# Interface replacements in a minibinder against ribosomal protein bS6

Target, small ribosomal subunit protein bS6 from unclassified Candidatus Omnitrophota: MEKYEGMLIVRPRLSEEDREKITKKIEQLITQEGGKVKNFQLWGERKLAQEIKKEKKGLYYLFHFSAEPQTIDKIRKGCRLEENILRLLIVRM

Starting minibinder, 75 residues: QSFEELLKFMESQPVDEANLNRFKKYFKLYKKLKNGEFDEEDKKDLVGMDEDEAKETLEDMISAMQEEYEEKLSQ

Folding the sequences together gives this model.
């Protein structure tokens, strides 16, 4: 079990309900594999260094979790088809 | 202003130590990716993420941290 930091960027004009669907999906992918999520913290709307899917800004989240290393690939695969996610970075702590 | 200057500024104004440590880690990873110096230990830190995608995402994250720091200082 290792500790990770995740940075999530989503489209900036999502409703609170739509944002919650995304964050809960990621939490479920983690817990489904025996991991534990500490929190999801909203950083706010920030500029993107490059335009992504025609967006110039994104809504940034920071989250922390523990999981087995193979869980990370499942998180990325589970998020691959999510149109509202602009970026997902997961870094081992 | 360069990221090195931002780091020095953040160290002199340690408003958010967790964010400072995060900036240091991400900036170090970004530099290694940009310079082609990314080794096997660094690959473990990115957990198999595509290197080009990681570089672009780190640029976004570093820029966001800079923007947040500048906002906190302007109060």
């Amino acid at each position: 079990m290792e500790k990770y930091e995740g940075m999530l960027i989503v489209r900036p004009r999502l409703s609170e309900e739509d944002r919650e669907k995304i964050t809960k999906k990621i939490e479920q992918l983690i817990t489904q594999e025996g991991g534990k999520v500490k929190n999801f913290q909203l950083w706010g709307e920030r500029k993107l260094a490059q335009e992504i899917k025609k967006e110039k800004k994104g809504l940034y989240y920071l989250f922390h979790f523990s999981a087995e290393p193979q869980t990370i690939d499942k998180i990325r695969k589970g998020c691959r088809l999510e149109e509202n996610i602009l970026r997902l970075l997961i870094v081992r702590m | 202003q360069s990221f090195e200057e931002l780091l020095k500024f953040m160290e002199s104004q340690p408003v958010d130590e967790a964010n400072l440590n995060r900036f240091k880690k991400y900036f170090k990873l970004y530099k290694k990716l940009k310079n082609g110096e990314f080794d096997e230990e660094d690959k473990k830190d990115l957990v198999g993420m595509d290197e080009d995608e990681a570089k672009e995402t780190l640029e976004d994250m570093i820029s966001a941290m800079q923007e947040e720091y500048e906002e906190k200082l302007s109060q």

The site lay mainly across the target's strands, where Met7, Ile9, Trp43, Tyr60, Leu89 and Val91 offered nonpolar surface among the charges of Glu5, Arg46, Arg87 and Arg92. A target helix added Pro69, Ile72 and Arg76. The binder approached with helices 2, 3 and 4 and the loop between the last two.

All structures and effects were computed, and none was measured experimentally. Each step was compared with the reference, the best design up to that point. Replaced residues belong to the binder, and their contact partners to the target.

## Step 1

The replacements were p.Val47Ile, p.Leu58Ile and p.Ala64Val. Loop residue Val47 had touched Tyr4, Ile72 and Arg76; in helix 4, Leu58 had met Leu89, and Ala64 had rested against Trp43, Arg46 and Tyr60. Predicted affinity fell sharply. The binder could not be placed reliably, leaving no contacts to explain the loss.

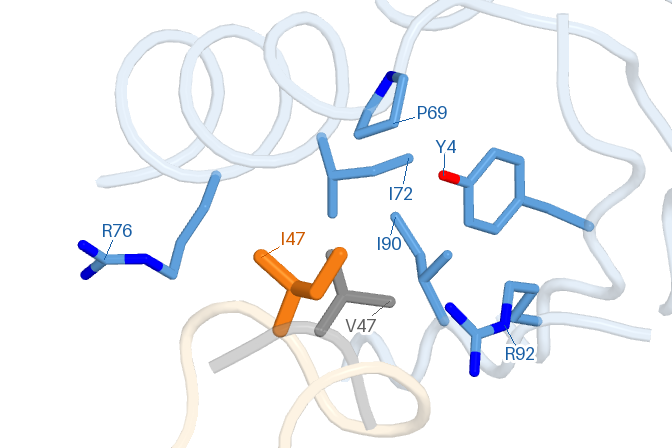
Binder p.Val47Ile near target Tyr4, Ile72 and Arg76, with the old side chain gray, the new one orange and target residues blue. Dashes in these pictures mark polar contacts in a single prediction; the text goes by what most predictions agree on, which may be fewer bonds.

## Step 2

In the loop, p.Met49Gln replaced a methionine lying against Arg76 and Leu89. Predicted affinity rose greatly, and this became the reference. Gln49 stayed against Arg76 and hydrogen-bonded to the Ile90 backbone, suggesting that an amide suited this exposed stretch of strand better than a thioether.

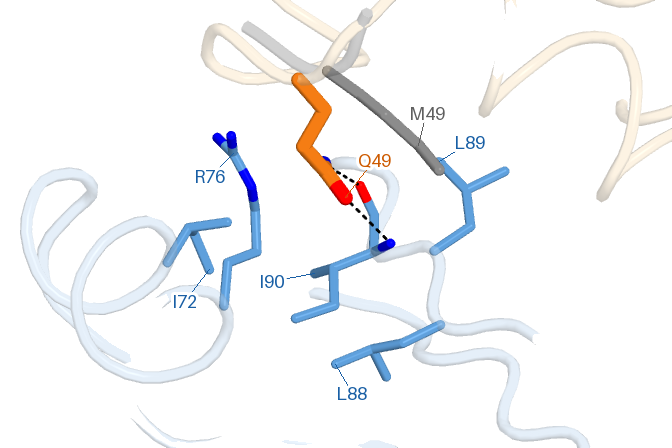
Binder p.Met49Gln near target Arg76, Leu89 and Ile90.

## Step 3

This step combined p.Leu29Val, p.Asp45Glu and p.Gln49His. Leu29 had grazed Val91, Asp45 in helix 3 had held Arg92 through a salt bridge and a backbone hydrogen bond, and Gln49 had bonded to Ile90. The calculation strongly disfavored the result. Val29 had no lasting partner, but Glu45 and His49 preserved those polar links, so the contacts explained little.

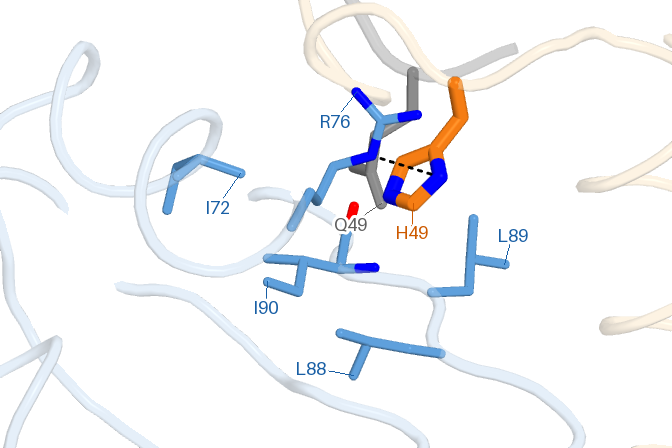
Binder p.Gln49His near target Arg76, Leu89 and Ile90.

## Step 4

In helix 2, p.Arg22Tyr and p.Tyr26His changed two partners of Glu5, while p.Asp45Trp changed the acid facing Arg92. The variant was far inferior by the score. His26 still bonded to Glu5, but Tyr22 and Trp45 could not form salt bridges. Losing both charge pairs probably contributed.

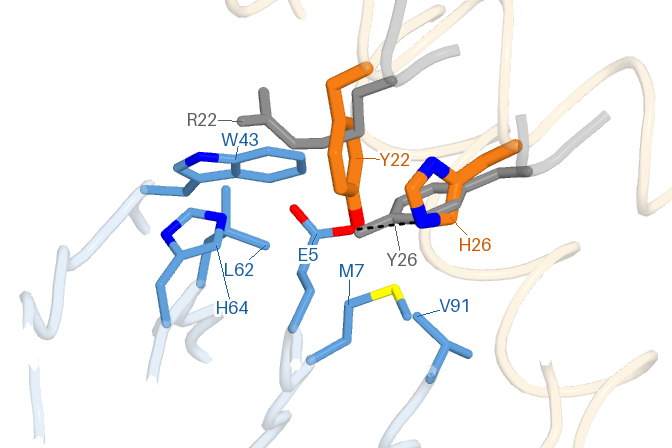
Binder p.Arg22Tyr and p.Tyr26His near target Glu5, Met7 and Trp43.

## Step 5

Next, p.Asp45Asn, p.Gln49Met and p.Ala54Leu altered contacts with Arg92, Ile90 and Leu89, respectively. This was a much poorer predicted binder. Asn45 lay against Arg92 without either polar link, and Met49 and Leu54 only brushed the target, suggesting that this region had loosened.

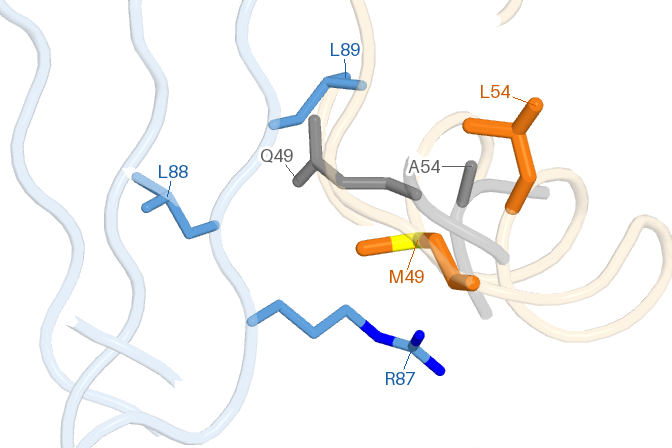
Binder p.Gln49Met and p.Ala54Leu near target Leu88 and Leu89, with the old binder overlaid on the new pose.

## Step 6

Before p.Lys25Tyr, p.Gln49Phe and p.Glu59Asn, Lys25 and Gln49 had bonded to the backbones of Arg92 and Ile90, and Glu59 had touched target Ala49. Predicted affinity fell. Phe49 spread over Arg76, Leu88, Leu89 and Ile90, while Tyr25 and Asn59 made only glancing contact. The added packing apparently did not repay the lost hydrogen bonds.

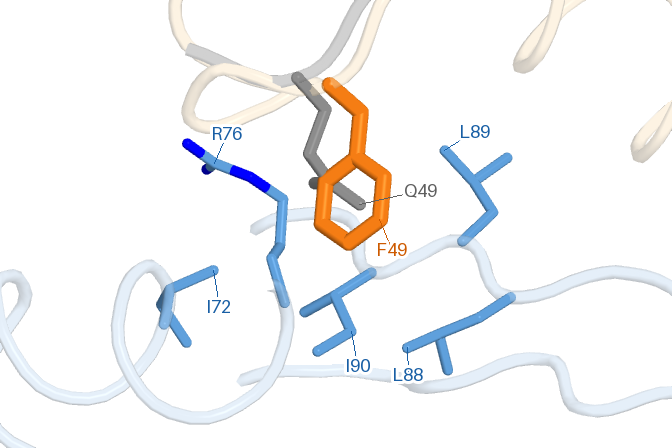
Binder p.Gln49Phe near target Arg76, Leu88, Leu89 and Ile90.

## Step 7

Here p.Asp45Phe and p.Glu56Ser replaced acids paired with Arg92 and Arg87, and p.Gln49His replaced the partner of Ile90. Predicted affinity dropped steeply. Phe45 leaned on Val91 and Arg92, His49 bonded to the Leu88 backbone instead, and both salt bridges disappeared, a plausible part of the cost.

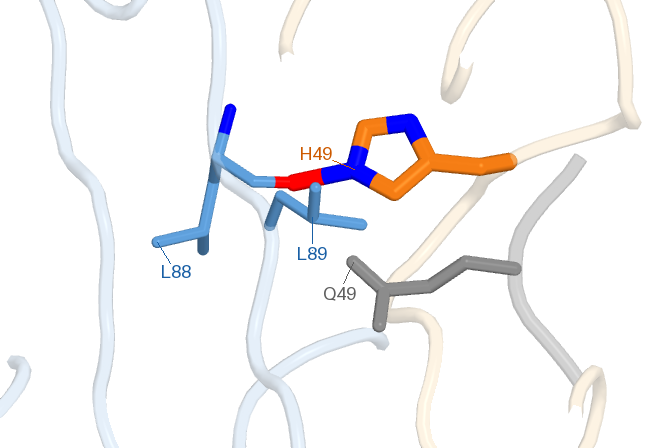
Binder p.Gln49His near target Leu88 and Leu89, with the old binder overlaid on the new pose.

## Step 8

In helix 3, p.Asp45Asn changed the partner of Arg92, and p.Leu46Phe enlarged a residue skimming Leu89, Ile90 and Val91. The pair was heavily disfavored by the calculation. Phe46 settled against Leu89 and Val91, and Asn45 hydrogen-bonded to Arg92 without a salt bridge. Either the lost charge or the added bulk could have been responsible.

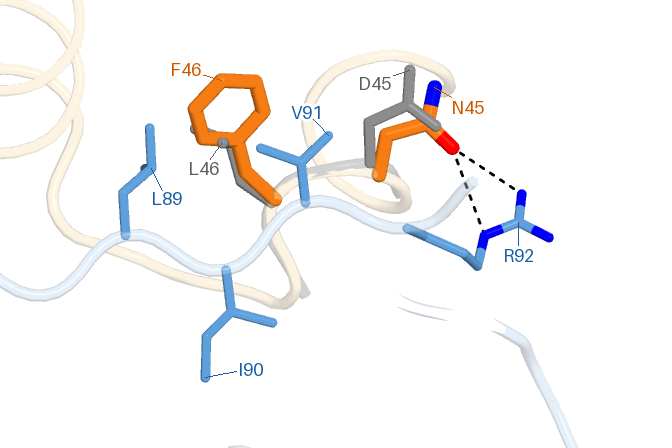
Binder p.Asp45Asn and p.Leu46Phe near target Leu89, Val91 and Arg92.

## Step 9

The replacements were p.Val47Glu, where valine had touched Pro69 and Ile72, and p.Glu68Met, where glutamate had bonded to Trp43 and touched Arg46. The design was superior by the score and became the reference. Glu47 kept its packing and added a hydrogen bond to Tyr4, while Met68 lay against Trp43 and Arg46. The new bond, the nonpolar cover for Trp43, or both may have helped.

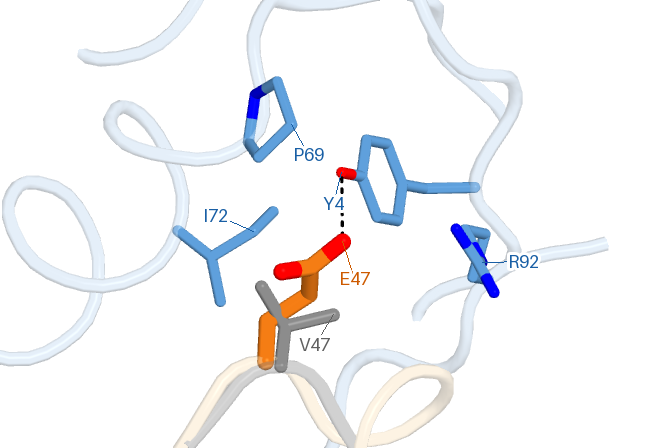
Binder p.Val47Glu near target Tyr4, Pro69 and Ile72.

## Step 10

This step joined p.Asp45Asn and p.Glu47Val, at the Arg92 and Tyr4 contacts, with p.Gly48Ala, at a loop glycine without a regular partner. Predicted affinity fell markedly. Val47 shifted to bond with the Ile90 backbone, which binder Gln49 released, and the Arg92 salt bridge and Tyr4 bond were gone. The rearranged loop probably fitted less well.

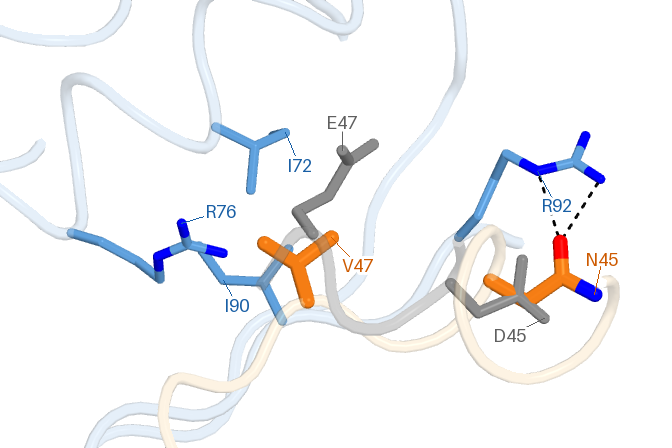
Binder p.Glu47Val and p.Asp45Asn near target Ile90 and Arg92, with the old binder overlaid on the new pose.

## Step 11

With p.Glu47Asp and p.Asp60Asn, the partner of Tyr4 was shortened and a helix 4 acid paired with Arg87 was neutralized. A poorer predicted binder resulted. Asn60 kept its other contacts but lost that salt bridge, as binder Asp45 lost its own with Arg92. Asp47 made only a backbone bond to Arg76, perhaps being too short to reach Tyr4.

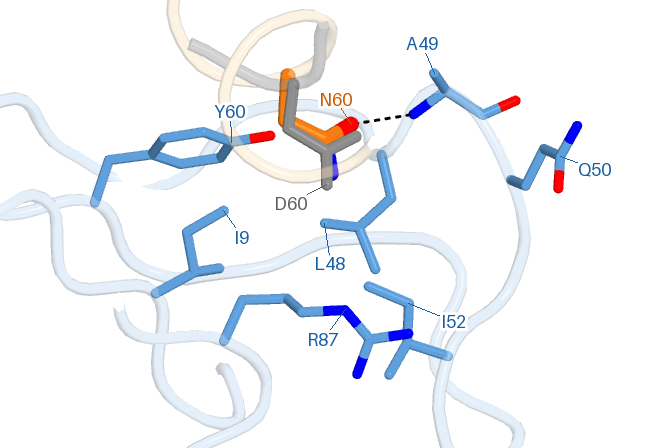
Binder p.Asp60Asn near target Ile9, Ala49, Tyr60 and Arg87.

## Step 12

Three charged residues were exchanged through p.Arg22Gln, p.Glu47Gln and p.Glu67Ile; they had bonded to Glu5, Tyr4 and Arg46, respectively. By the score, the variant was greatly inferior. Gln22 and Gln47 hydrogen-bonded to the same partners and Ile67 still touched Arg46, so the lost charges were a likely cause.

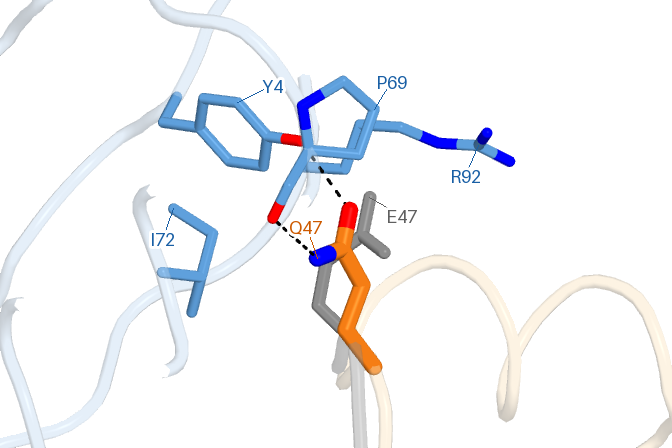
Binder p.Glu47Gln near target Tyr4, Pro69 and Ile72.

## Step 13

Next came p.Lys44His, p.Leu58Met and p.Glu59Leu. Lys44 had scarcely reached Arg92, while Leu58 and Glu59 had rested on Leu89 and Ala49. The calculation favored the set, making it the reference. His44 hydrogen-bonded to Arg92, and Met58 and Leu59 kept the existing partners. Better nonpolar packing may have helped, although no replacement was isolated.

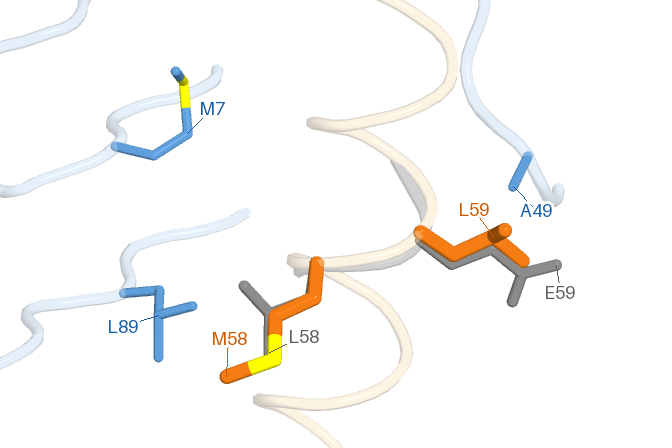
Binder p.Leu58Met and p.Glu59Leu near target Met7, Ala49 and Leu89.

## Step 14

The replacements p.His44Arg, p.Glu47Gln and p.Glu67Arg changed the partners of Arg92, Tyr4 and Arg46. Predicted affinity fell far below the reference. Gln47 retained the Tyr4 bond and Arg67 reached the backbone of target Lys47, but Arg44 sat close to Arg92. Added positive charge probably suited this arginine-rich surface poorly.

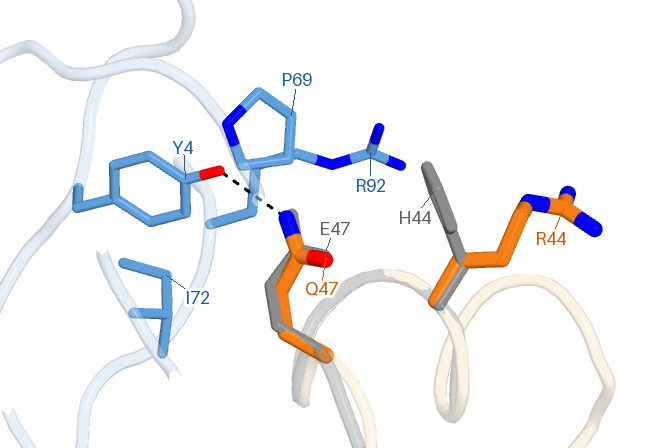
Binder p.Glu47Gln and p.His44Arg near target Tyr4 and Arg92.

## Step 15

Here p.Phe9Val changed a helix 1 residue outside the interface, alongside p.His44Lys and p.Asp60Asn at the Arg92 and Arg87 contacts. This better predicted binder became the reference. Val9 stayed clear of the target and Lys44 only grazed Arg92. Asn60 gave up the salt bridge, kept its bond to the Ala49 backbone and touched Ile9, Leu48 and Tyr60. These contacts did not clearly explain the gain, but it suggested that Asp47 had been the liability in step 11.

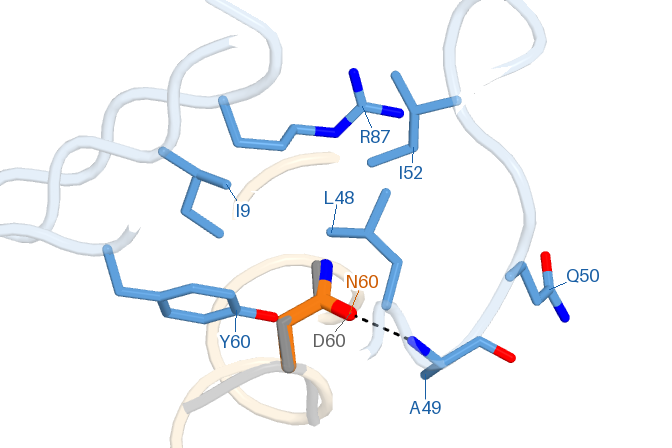
Binder p.Asp60Asn near target Leu48, Ala49, Tyr60 and Arg87.

## Step 16

This step combined p.Asp45Glu at Arg92, p.Leu59Glu at Ala49 and p.Ile62Leu at a position with no consistent partner. Predicted affinity was essentially unchanged, and the reference stayed. Glu59 still touched Ala49, and Glu45 kept only the backbone bond. Binder Glu47 took up a salt bridge with Arg92, possibly compensating.

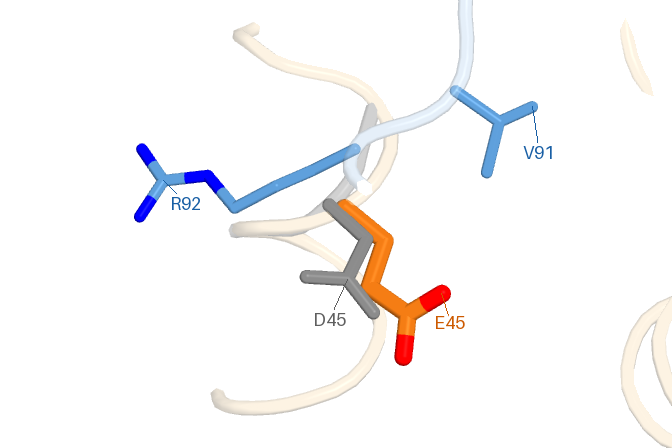
Binder p.Asp45Glu near target Val91 and Arg92.

## Step 17

The partners of Glu5 changed through p.Arg22Lys and p.Tyr26His, and that of Arg92 through p.Asp45Met. The calculation strongly disfavored them. Lys22 turned from Glu5 to Gln41, His26 held Glu5, and Met45 kept only the backbone bond. Since binder Glu47 again paired with Arg92, the helix 2 changes may have mattered more.

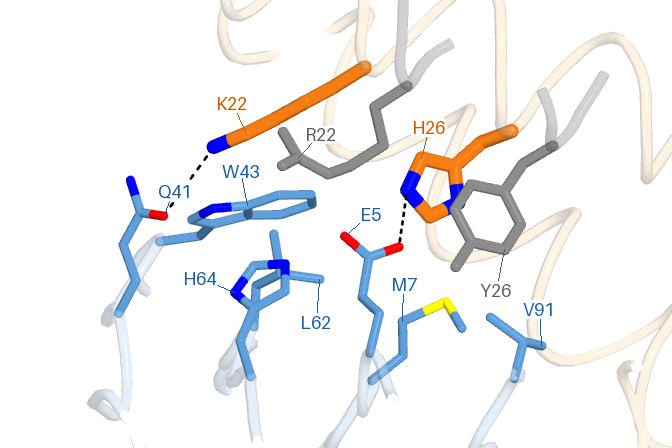
Binder p.Arg22Lys and p.Tyr26His near target Glu5, Gln41 and Leu62.

## Step 18

Replacement p.Lys25Arg, at a residue loosely touching Glu5 and Val91 through Met93, accompanied p.Asp45Glu at Arg92. The design was about level by the score and was not kept. Arg25 bonded to the Arg92 backbone, perhaps offsetting the salt bridge that Glu45 lacked.

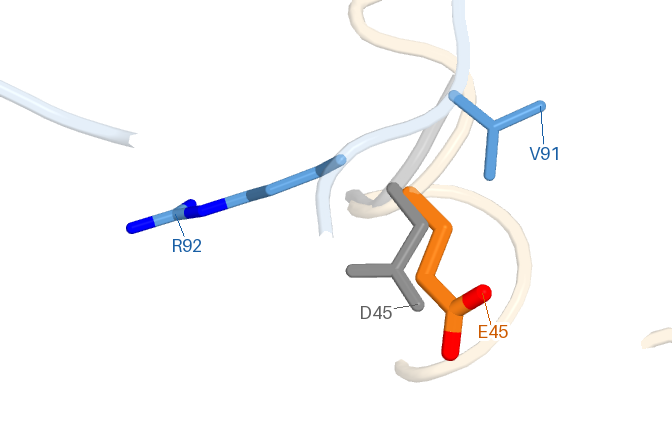
Binder p.Asp45Glu beside target Val91 and Arg92.

## Step 19

In helix 4, p.Ala64Met, p.Glu67Trp and p.Met68Leu changed residues that together covered Trp43, Arg46, Lys47 and Tyr60. Predicted affinity fell. Met64 additionally reached Gly44 and Leu68 stayed on Trp43, but Trp67 lacked the bond to the Lys47 backbone, and binder Glu71 lost its salt bridge with Arg46. Bulk may have displaced useful polar contacts.

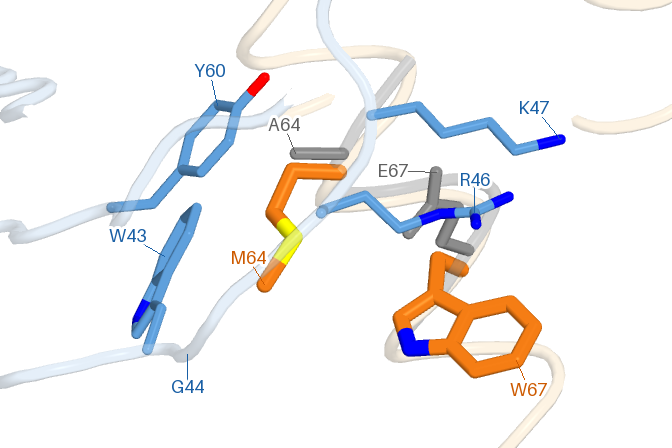
Binder p.Ala64Met and p.Glu67Trp near target Trp43, Arg46 and Lys47.

## The resulting design and the target's preferences

The best design came from step 15 and was a far better predicted binder than the start. It carried p.Phe9Val, p.Val47Glu, p.Met49Gln, p.Leu58Met, p.Glu59Leu, p.Asp60Asn and p.Glu68Met.

Final sequence: QSFEELLKVMESQPVDEANLNRFKKYFKLYKKLKNGEFDEEDKKDLEGQDEDEAKETMLNMISAMQEMYEEKLSQ

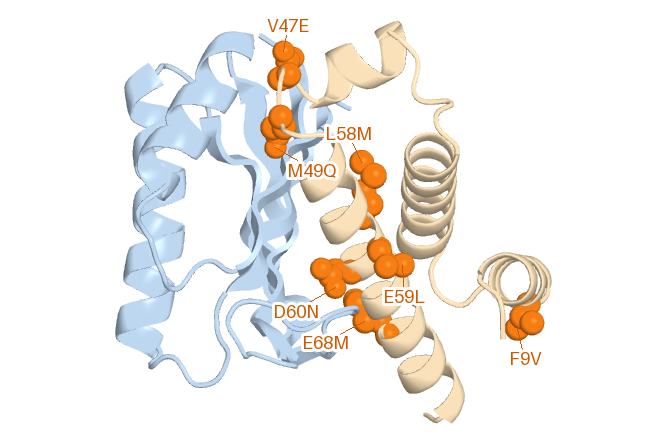
The final complex, with the target pale blue, the binder pale orange and side chains differing from the start as orange spheres.

The predictions favored a polar binder loop: Gln49, the only replacement tested alone, bonding to the Ile90 backbone, and the long acid Glu47 reaching Tyr4. The favored designs also retained Arg22 and Tyr26 against Glu5, and an acid at position 45 facing Arg92, where glutamate was tolerated. Along helix 4, they placed nonpolar side chains at 58, 59, 61, 65 and 68 over Leu89, Ala49, Met7 and Trp43, with a small residue at 64. Binder Asn60 bonded to the Ala49 backbone, and acids at 67 and 71 faced Arg46.

The calculation disfavored combinations that replaced Gln49 or Arg22, removed the acid at 45 or 67, shortened or neutralized Glu47, enlarged Ala64, or put arginine at 44 beside target Arg92. Because these replacements came in groups, each caution remained an inference.